# Shaping a nanobody interface against ClpS

The target was ClpS, a bacterial adapter protein that delivers substrates to the ATP-dependent Clp protease. The binder was a nanobody of 118 residues. Both chains are numbered sequentially here, rather than by an antibody numbering scheme.

Target sequence: MATEPGQHRGTAILEREEARDAKPPRWKVVLLNDDYTTMEFVIHVLKSYFHKSHAEATELMLTVHEQGSAVAGVYSRDIAETKVAQVQAAATAEGHPLRCRAEPE

Starting nanobody: QVQLVESGGGLVQAGGSLRLSCAASGSTSRLWLMGWYRQAPGKQRDFLAVIDSDGNPTYADSVKGRFTISRDNAKNTAYLQMNSLKVEDTAVYYCAAGLENGPMRLYWGQGTQVTVSS

Predicted starting complex, target first:
């Protein structure tokens, strides 16, 4: 407790401490490999929902194949969950079993 | 079904160049991606480069600036030009191919040995 008034000194102190210590947690959006989703659909998803260039999307797609998964992007939790929902909806609409999930960084 | 046959491997001195070729045959009408991987003894197979049917290449960071992929769609053939070769490039080089609208699965060639001597 050694604080003087700052309240807002306390508030001012808290704001400074929060600014120094608190960055919002980041969440990875991860695509998972499967034996049925097409390479082109994965590239489409990466370009459309994660704003990857064609070359970036191609390399990430190959990483999903080779490593079983790849990080498509890192966002705030709310945005990451929105991305997961968008990908799952797109996959369902095209009849692909592609899975996507958000994980803390 | 697609068959892939690599050629152009061999022994080369460090600093030298080699050009690999990969000819595809069989059911090639939907051939979309062609590319190259390599595997050194005791190591995982490493991605090097792929090129799509529109000619757009993608390279691993480890080979950018030294390796160039190209393809001839009329011949169903992809090429890997490898310059400034290092002893660390010694490996079996595998051609890979993916079909348009195919699952995330690649066809593989038998591989060709590249040995870079100091």
């Amino acid at each position: 407790m050694a604080t003087e008034p700052g309240q807002h000194r306390g508030t001012a102190i808290l704001e400074r401490e929060e600014a120094r210590d608190a960055k919002p947690p980041r969440w990875k959006v991860v695509l998972l490999n499967d034996d049925y989703t097409t390479m082109e659909f994965v590239i489409h998803v990466l370009k459309s929902y994660f704003h990857k260039s064609h070359a970036e999307a191609t390399e990430l797609m190959l990483t999903v194949h080779e490593q079983g998964s790849a990080v498509a992007g890192v966002y705030s939790r709310d945005i990451a969950e929105t991305k997961v929902a968008q990908v799952q909806a797109a996959a369902t609409a095209e009849g692909h079993p592609l899975r996507c999930r958000a994980e803390p960084e | 079904q697609v068959q892939l046959v690599e050629s152009g491997g061999g022994l080369v001195q460090a600093g030298g160049s080699l050009r690999l070729s990969c000819a595809a045959s069989g059911s090639t009408s939907r051939l979309w991606l062609m590319g190259w991987y390599r595997q050194a003894p005791g190591k995982q197979r490493d991605f090097l480069a792929v090129i799509d049917s529109d000619g757009n290449p993608t390279y691993a960071d480890s080979v950018k600036g030294r390796f160039t992929i190209s393809r001839d769609n009329a011949k169903n053939t992809a090429y890997l030009q490898m310059n400034s070769l290092k002893v660390e490039d010694t490996a079996v080089y595998y051609c890979a191919a993916g079909l348009e609208n195919g699952p995330m699965r690649l066809y593989w060639g038998q591989g060709t040995q590249v040995t870079v001597s100091s």

The site on ClpS combined a loop, Asn33 to Thr38, with two helical stretches. One carried Met39, Glu40, Val42 and Ile43, and the other ran from His54 to Glu66. Together they offered hydrophobic side chains bordered by polar and acidic ones.

In the starting design, CDR1 lay against the first stretch, CDR2 and the framework met the second, and CDR3 reached both stretches and the loop. Each step made one change to the template, meaning the best design so far. All structures and outcomes below are computed predictions, plausible but untested by experiment.

## CDR3 beside the target loop

In step 1, R105W was predicted to impair binding. The binder's Arg105 had only grazed the target's Asp35, Met39 and His65, and with tryptophan the complex could not be placed reliably. A rigid double ring may have been hard to accommodate where a flexible chain had sat. The starting design remained the template.

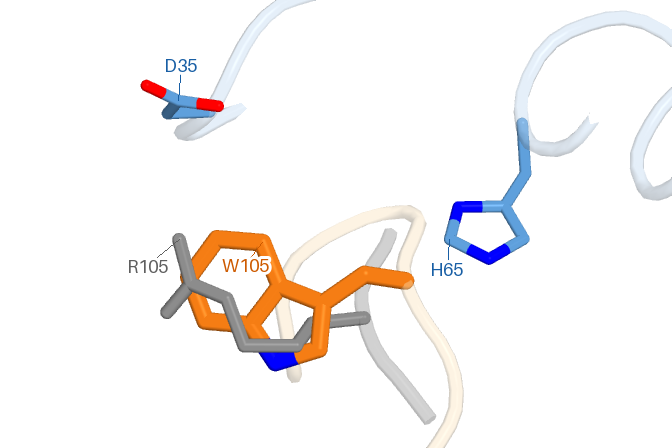
R105W near the target's Asp35 and His65, with the old side chain in gray, the new one in orange and target residues in blue. The close-ups each come from a single predicted structure, whose polar contacts are dashed; the text counts only contacts that most of the models share.

With P103G in step 2, the modelled interface improved, and the variant became the template. Like the proline, the glycine made only light contact with the target from Asp35 to Met39. The differences lay next door: the binder's Met104 exchanged contacts with the target's Asn33 and Val42 for Asp34 and Met61. The binder's Gly102 also lost a backbone hydrogen bond to Met39, and its Glu100 came close to the target's like-charged Glu40. Glycine's freedom probably let CDR3 settle in a way that outweighed these costs.

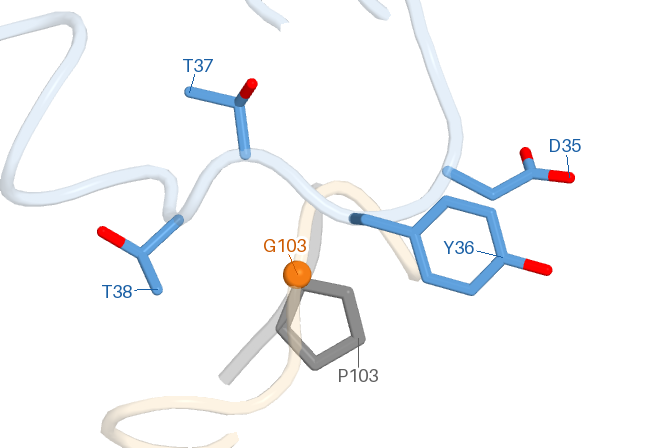
P103G beside the target's Asp35, Tyr36, Thr37 and Thr38.

## Backbone shape in CDR2 and CDR3

Step 3, D52P, was predicted to be severely damaging and was discarded. The binder's Asp52 had hydrogen-bonded to the target's His54 in the starting design, although it only brushed that residue in the template. The proline variant had no dependable binding position. Since the lost contact was light, distortion of the CDR2 backbone may have mattered as much as removal of the carboxylate.

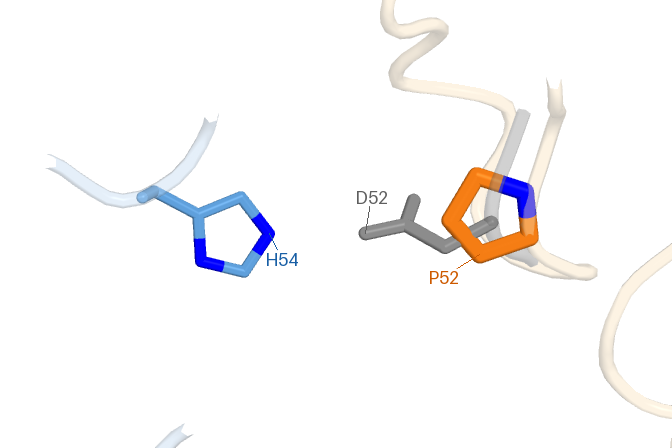
D52P next to the target's His54.

G102P, in step 4, was predicted to bind far worse. The binder's Gly102 had no consistent contact with ClpS, yet proline here left the arrangement of the complex uncertain. Glycine can adopt backbone angles closed to other residues, and the CDR3 turn may have needed them. The template kept Gly102.

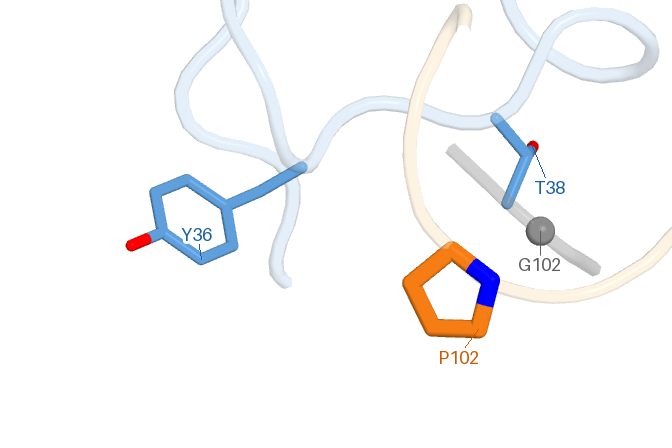
G102P near the target's Tyr36 and Thr38.

The modelled interface deteriorated sharply with G103D in step 5. The binder's Gly103 had skimmed the target from Asp35 to Met39, whereas aspartate retained only a faint contact with Met39. The binder's Met104 shifted against the target's Thr37 and Thr38, losing Asp34, Met61 and its backbone hydrogen bond to Thr37. The added side chain apparently displaced CDR3, perhaps aided by repulsion from the acidic target loop. Glycine stayed.

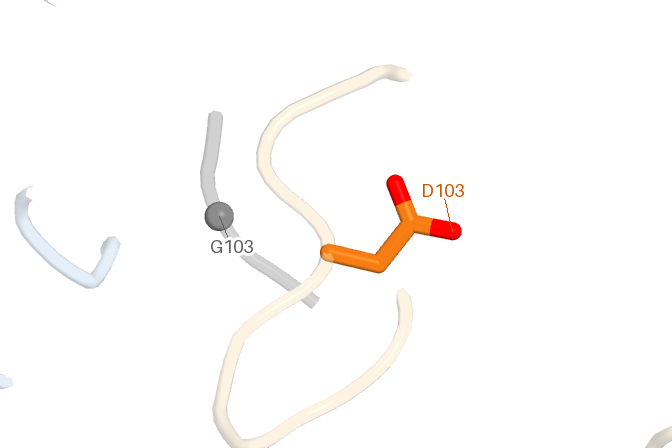
G103D, with the old binder laid onto the new pose and no target residue close enough to be drawn.

Step 6, N101S, was predicted to improve binding and was carried forward. The binder's Asn101 had made a hydrogen bond involving backbone to the target's Glu40, while serine merely grazed Thr38. Elsewhere, the binder's Gly103 gained a backbone-to-backbone hydrogen bond with the target's Asp35, and its Leu33 came to rest on Met39. The close approach between the binder's Glu100 and the target's Glu40 disappeared. The binder's Met104 regained the target's Asn33 but gave up Asp34 and the hydrogen bond to Thr37. The smaller residue seems to have helped by letting its neighbors reseat.

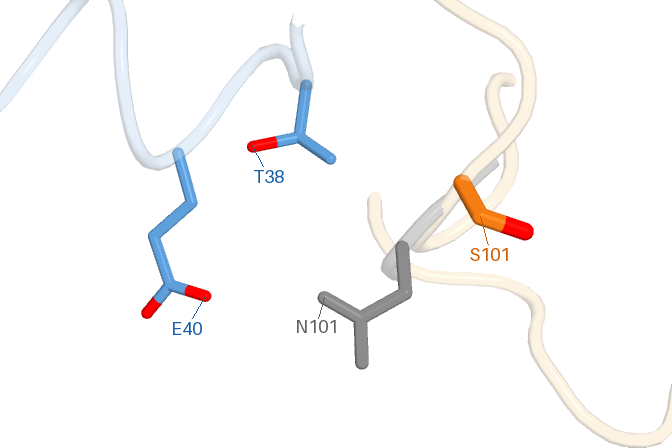
N101S near the target's Thr38 and Glu40.

## The helical face and the edge of the site

In step 7, Y59D was predicted to be very harmful, and the template was unchanged. The binder's Tyr59 lay at the fringe of the interface, just touching the target's Glu59, and aspartate did the same. The contacts therefore did not explain the result. Repulsion between the acids, or loss of the ring's support for the nanobody itself, could have contributed.

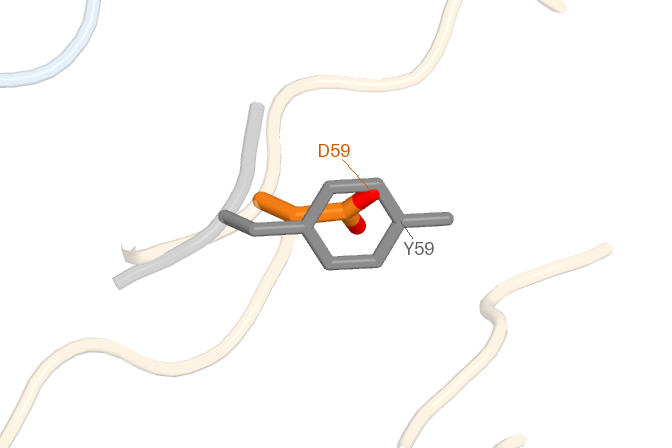
Y59D, with no target residue close enough to be drawn.

S101Y was predicted to bind worse in step 8, so serine was retained. Tyrosine had the same light contact with the target's Thr38 and gained nothing from its extra surface. The contacts showed no clear cause, but serine had now outperformed both asparagine and tyrosine, suggesting that this binder position suited a small residue.

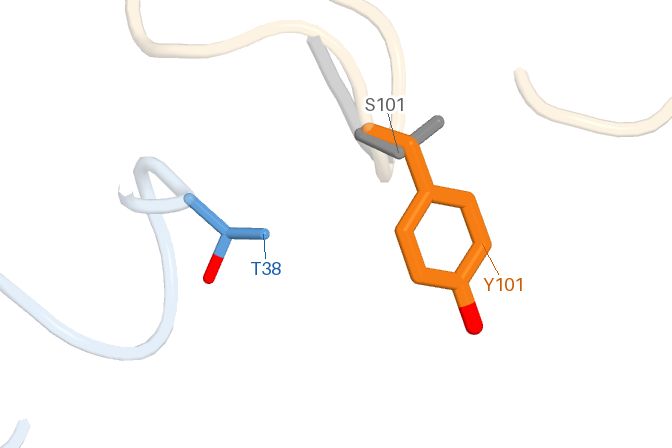
S101Y beside the target's Thr38.

Step 9, T58H, was predicted to impair binding greatly and was dropped. The binder's Thr58 had nestled against the target's Ala55 and Thr58 on the helix surface. With histidine, no reliable complex emerged. A short, branched side chain can lie close to a helix, whereas an imidazole ring probably needed more room than was available.

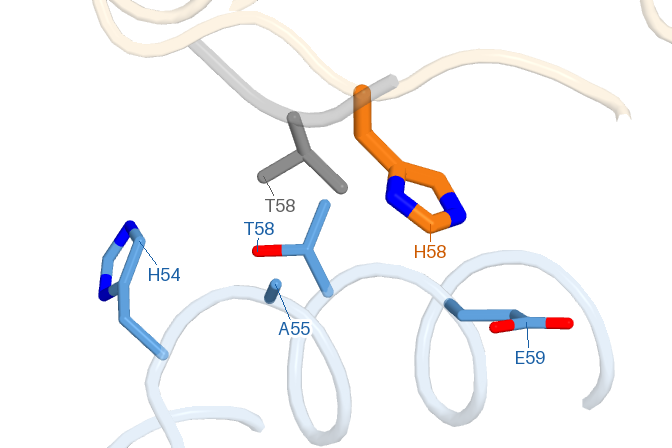
T58H facing the target's His54, Ala55, Thr58 and Glu59.

## The hydrophobic center and its borders

L33E, in step 10, was predicted to be highly damaging. The binder's Leu33 had rested on the target's Met39, and the glutamate variant found no convincing position on ClpS. A carboxylate among nonpolar side chains must shed water without finding a charged partner, which likely accounted for the loss. The template kept leucine.

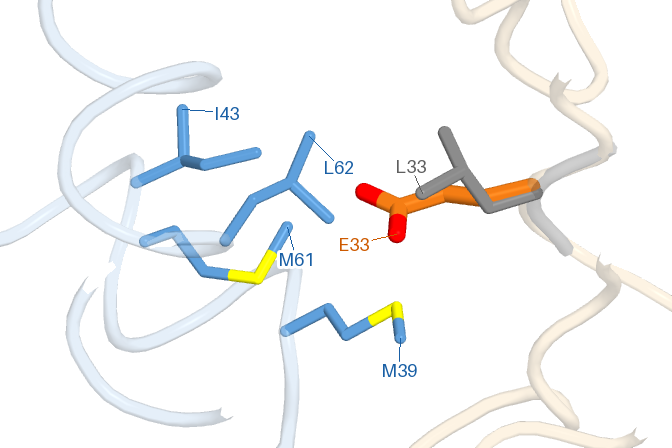
L33E, with the variant laid onto the earlier design's pose, near the target's Met39, Ile43, Met61 and Leu62.

M104R was predicted to bind far worse in step 11 and was also set aside. The binder's Met104 had occupied a pocket formed by the target's Asn33, Met39, Val42, Met61, Val64 and His65, with a hydrogen bond involving backbone to His65. Arginine left the binding mode unresolved. Methionine is flexible and nonpolar, so it can mold itself to such a cavity, while arginine would probably have forced a bulky charge into it.

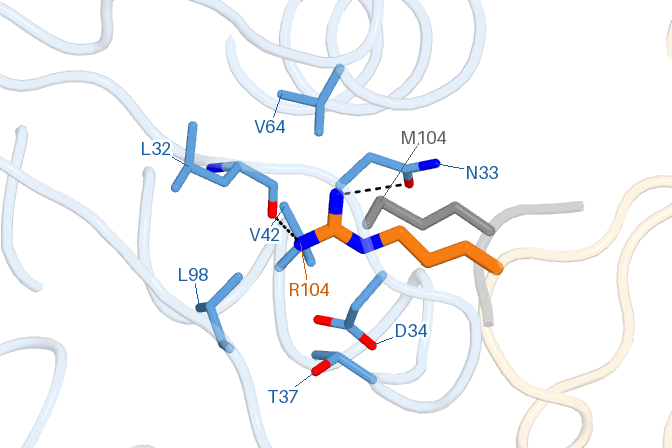
M104R among the target's Leu32, Asn33, Asp34, Thr37, Val42, Val64 and Leu98.

With G102N in step 12, the modelled interface deteriorated markedly. The binder's Gly102 now brushed the target's Asp35 and Tyr36, and asparagine reached only Asp35. The larger losses were indirect: the binder's Leu33 left the target's Met39, and its Met104 left Met61 and His65. Together with the proline result, this suggested that Gly102 allowed a loop shape that seated the hydrophobic residues. It stayed in the template.

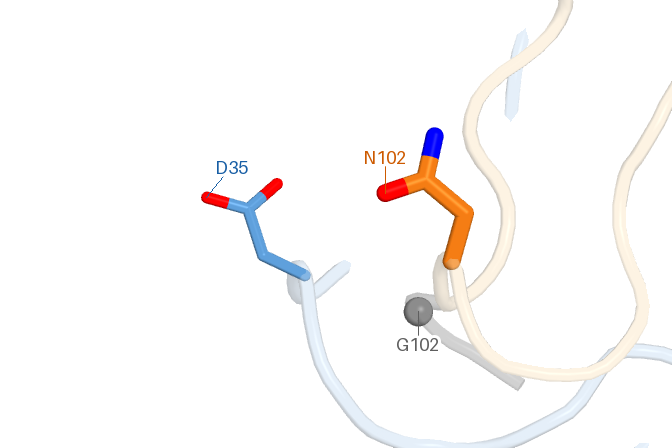
G102N next to the target's Asp35.

## CDR1 on the helix, CDR3 on the loop

Step 13, W32Y, was predicted to be advantageous and supplied a new template. The binder's Tyr32 lay against the target's Met39, Glu40 and Ile43, just as tryptophan had. In addition, the binder's Thr58 gained contact with the target's Glu59. The smaller ring preserved an aromatic face for the hydrophobic patch and may have let the nanobody sit slightly closer along the other helical stretch.

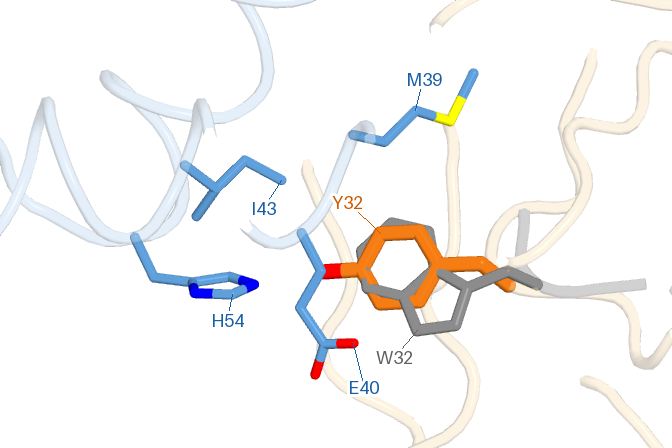
W32Y by the target's Met39, Glu40, Ile43 and His54.

In step 14, G103P was predicted to be strongly harmful and was not adopted. Proline pressed against the target's Asp35 and Tyr36 but, having no amide hydrogen, could not donate a backbone hydrogen bond, and Gly103's bond to Asp35 was lost. The binder's Tyr37 gained contact with the target's Glu66, and its Met104 recovered the backbone bond to Thr37. However, Met104 lost contact with His65, the binder's Thr58 left Glu59, and its Glu100 again approached the target's Glu40. The new contacts apparently could not repay the disturbed loop fit.

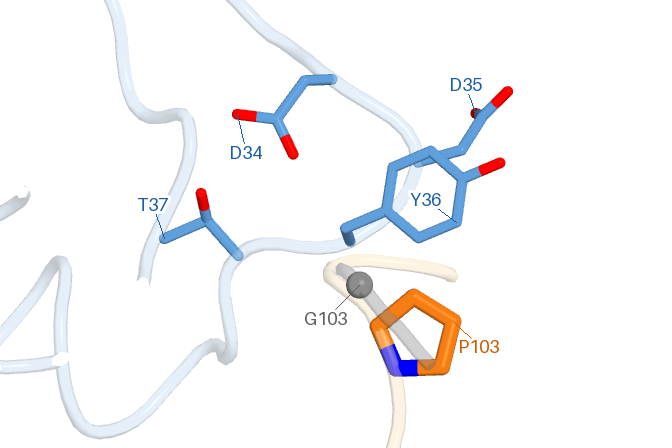
G103P alongside the target's Asp34, Asp35, Tyr36 and Thr37.

Y32R, in step 15, was predicted to impair binding severely, so tyrosine remained. The binder's Tyr32 had covered the target's Met39, Glu40 and Ile43, and with arginine the complex could not be modelled with confidence. Although Glu40 offered an opposite charge, the comparison with tyrosine and tryptophan suggested that an aromatic surface over Met39 and Ile43 mattered more.

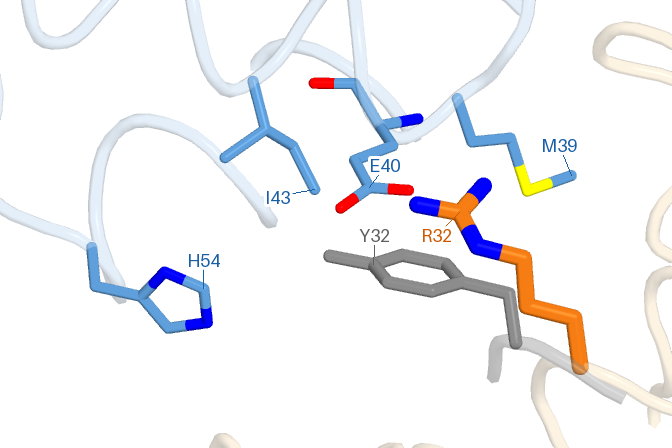
Y32R near the target's Met39, Glu40, Ile43 and His54.

G103R was predicted to bind much worse in step 16 and was discarded. Arginine lay against the target's Asp35 and Tyr36 in place of glycine's backbone hydrogen bond. The binder's Tyr37 gained contact with Glu66 and its Leu106 with His65, but its Met104 lost the target's Asn33 and Met61, and its Thr58 lost Glu59. Acidic, basic and cyclic residues had all fared worse than glycine here, pointing to a need for space and backbone freedom rather than a particular charge.

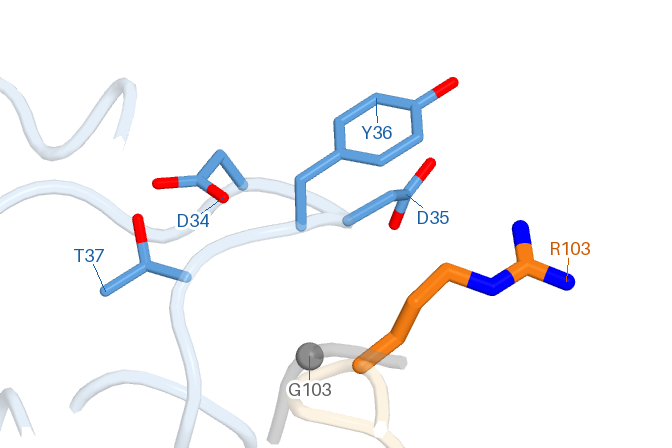
G103R alongside the target's Asp34, Asp35, Tyr36 and Thr37.

In step 17, R105S was predicted to be tolerated, leaving binding about the same. Serine, like the binder's Arg105, made only glancing contact with the target's Met39 and His65. The positive charge thus seemed dispensable, and the earlier tryptophan result more likely reflected the ring's bulk or rigidity. With no gain, the template kept arginine.

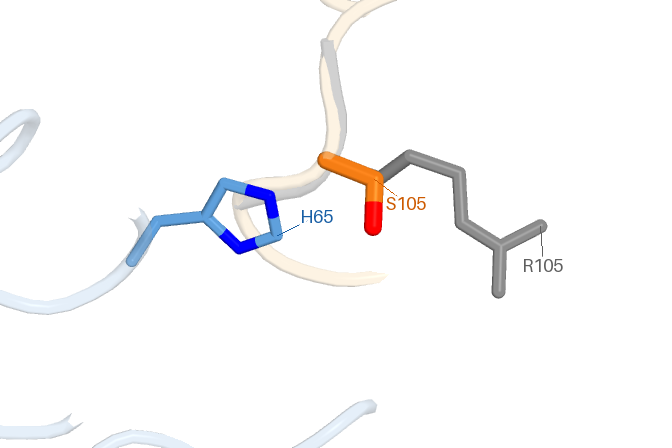
R105S near the target's His65.

## What ClpS asks of a binder

The best design was the template from step 13, carrying W32Y, N101S and P103G. It was predicted to bind far better than the starting nanobody, and its interface was modelled with confidence.

Final nanobody: QVQLVESGGGLVQAGGSLRLSCAASGSTSRLYLMGWYRQAPGKQRDFLAVIDSDGNPTYADSVKGRFTISRDNAKNTAYLQMNSLKVEDTAVYYCAAGLESGGMRLYWGQGTQVTVSS

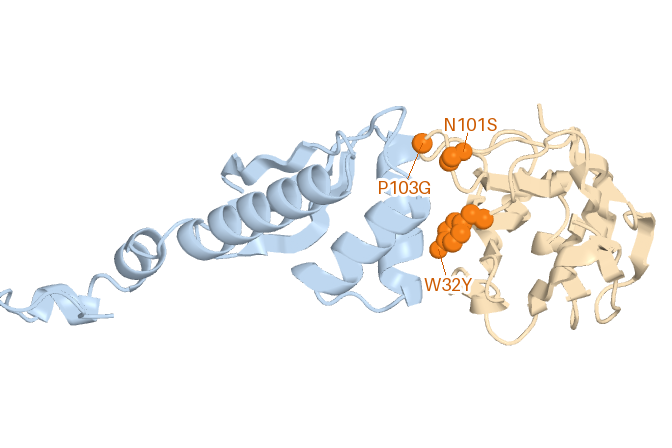
The whole final complex, with the target in pale blue, the binder in pale orange and side chains that differ from the start as orange spheres.

The predictions favored a nonpolar anchor, the binder's Met104, in the pocket lined by the target's Asn33, Met39, Val42, Met61, Val64 and His65. Beside it, they favored an aromatic residue at binder position 32, tyrosine over tryptophan, and leucine at 33, together covering the target's Met39 and Ile43. The binder's Phe47, Val50 and Leu106 surrounded the target's Leu62, although these positions were never varied.

Along the helix, the models favored the binder's compact Thr58 against the target's Ala55, Thr58 and Glu59, with the binder's Asp52 hydrogen-bonded to His54. At the target loop they favored small residues: serine at binder position 101 and glycines at 102 and 103, the latter bonding through its backbone to the target's Asp35. Binder position 105 accepted arginine or serine.

The predictions argued against the charged replacements tried at binder positions 32, 33 and 104, and against aspartate at 59. They also disfavored proline at 52, large rings at 58, 101 and 105, and every side chain tried at 102 and 103.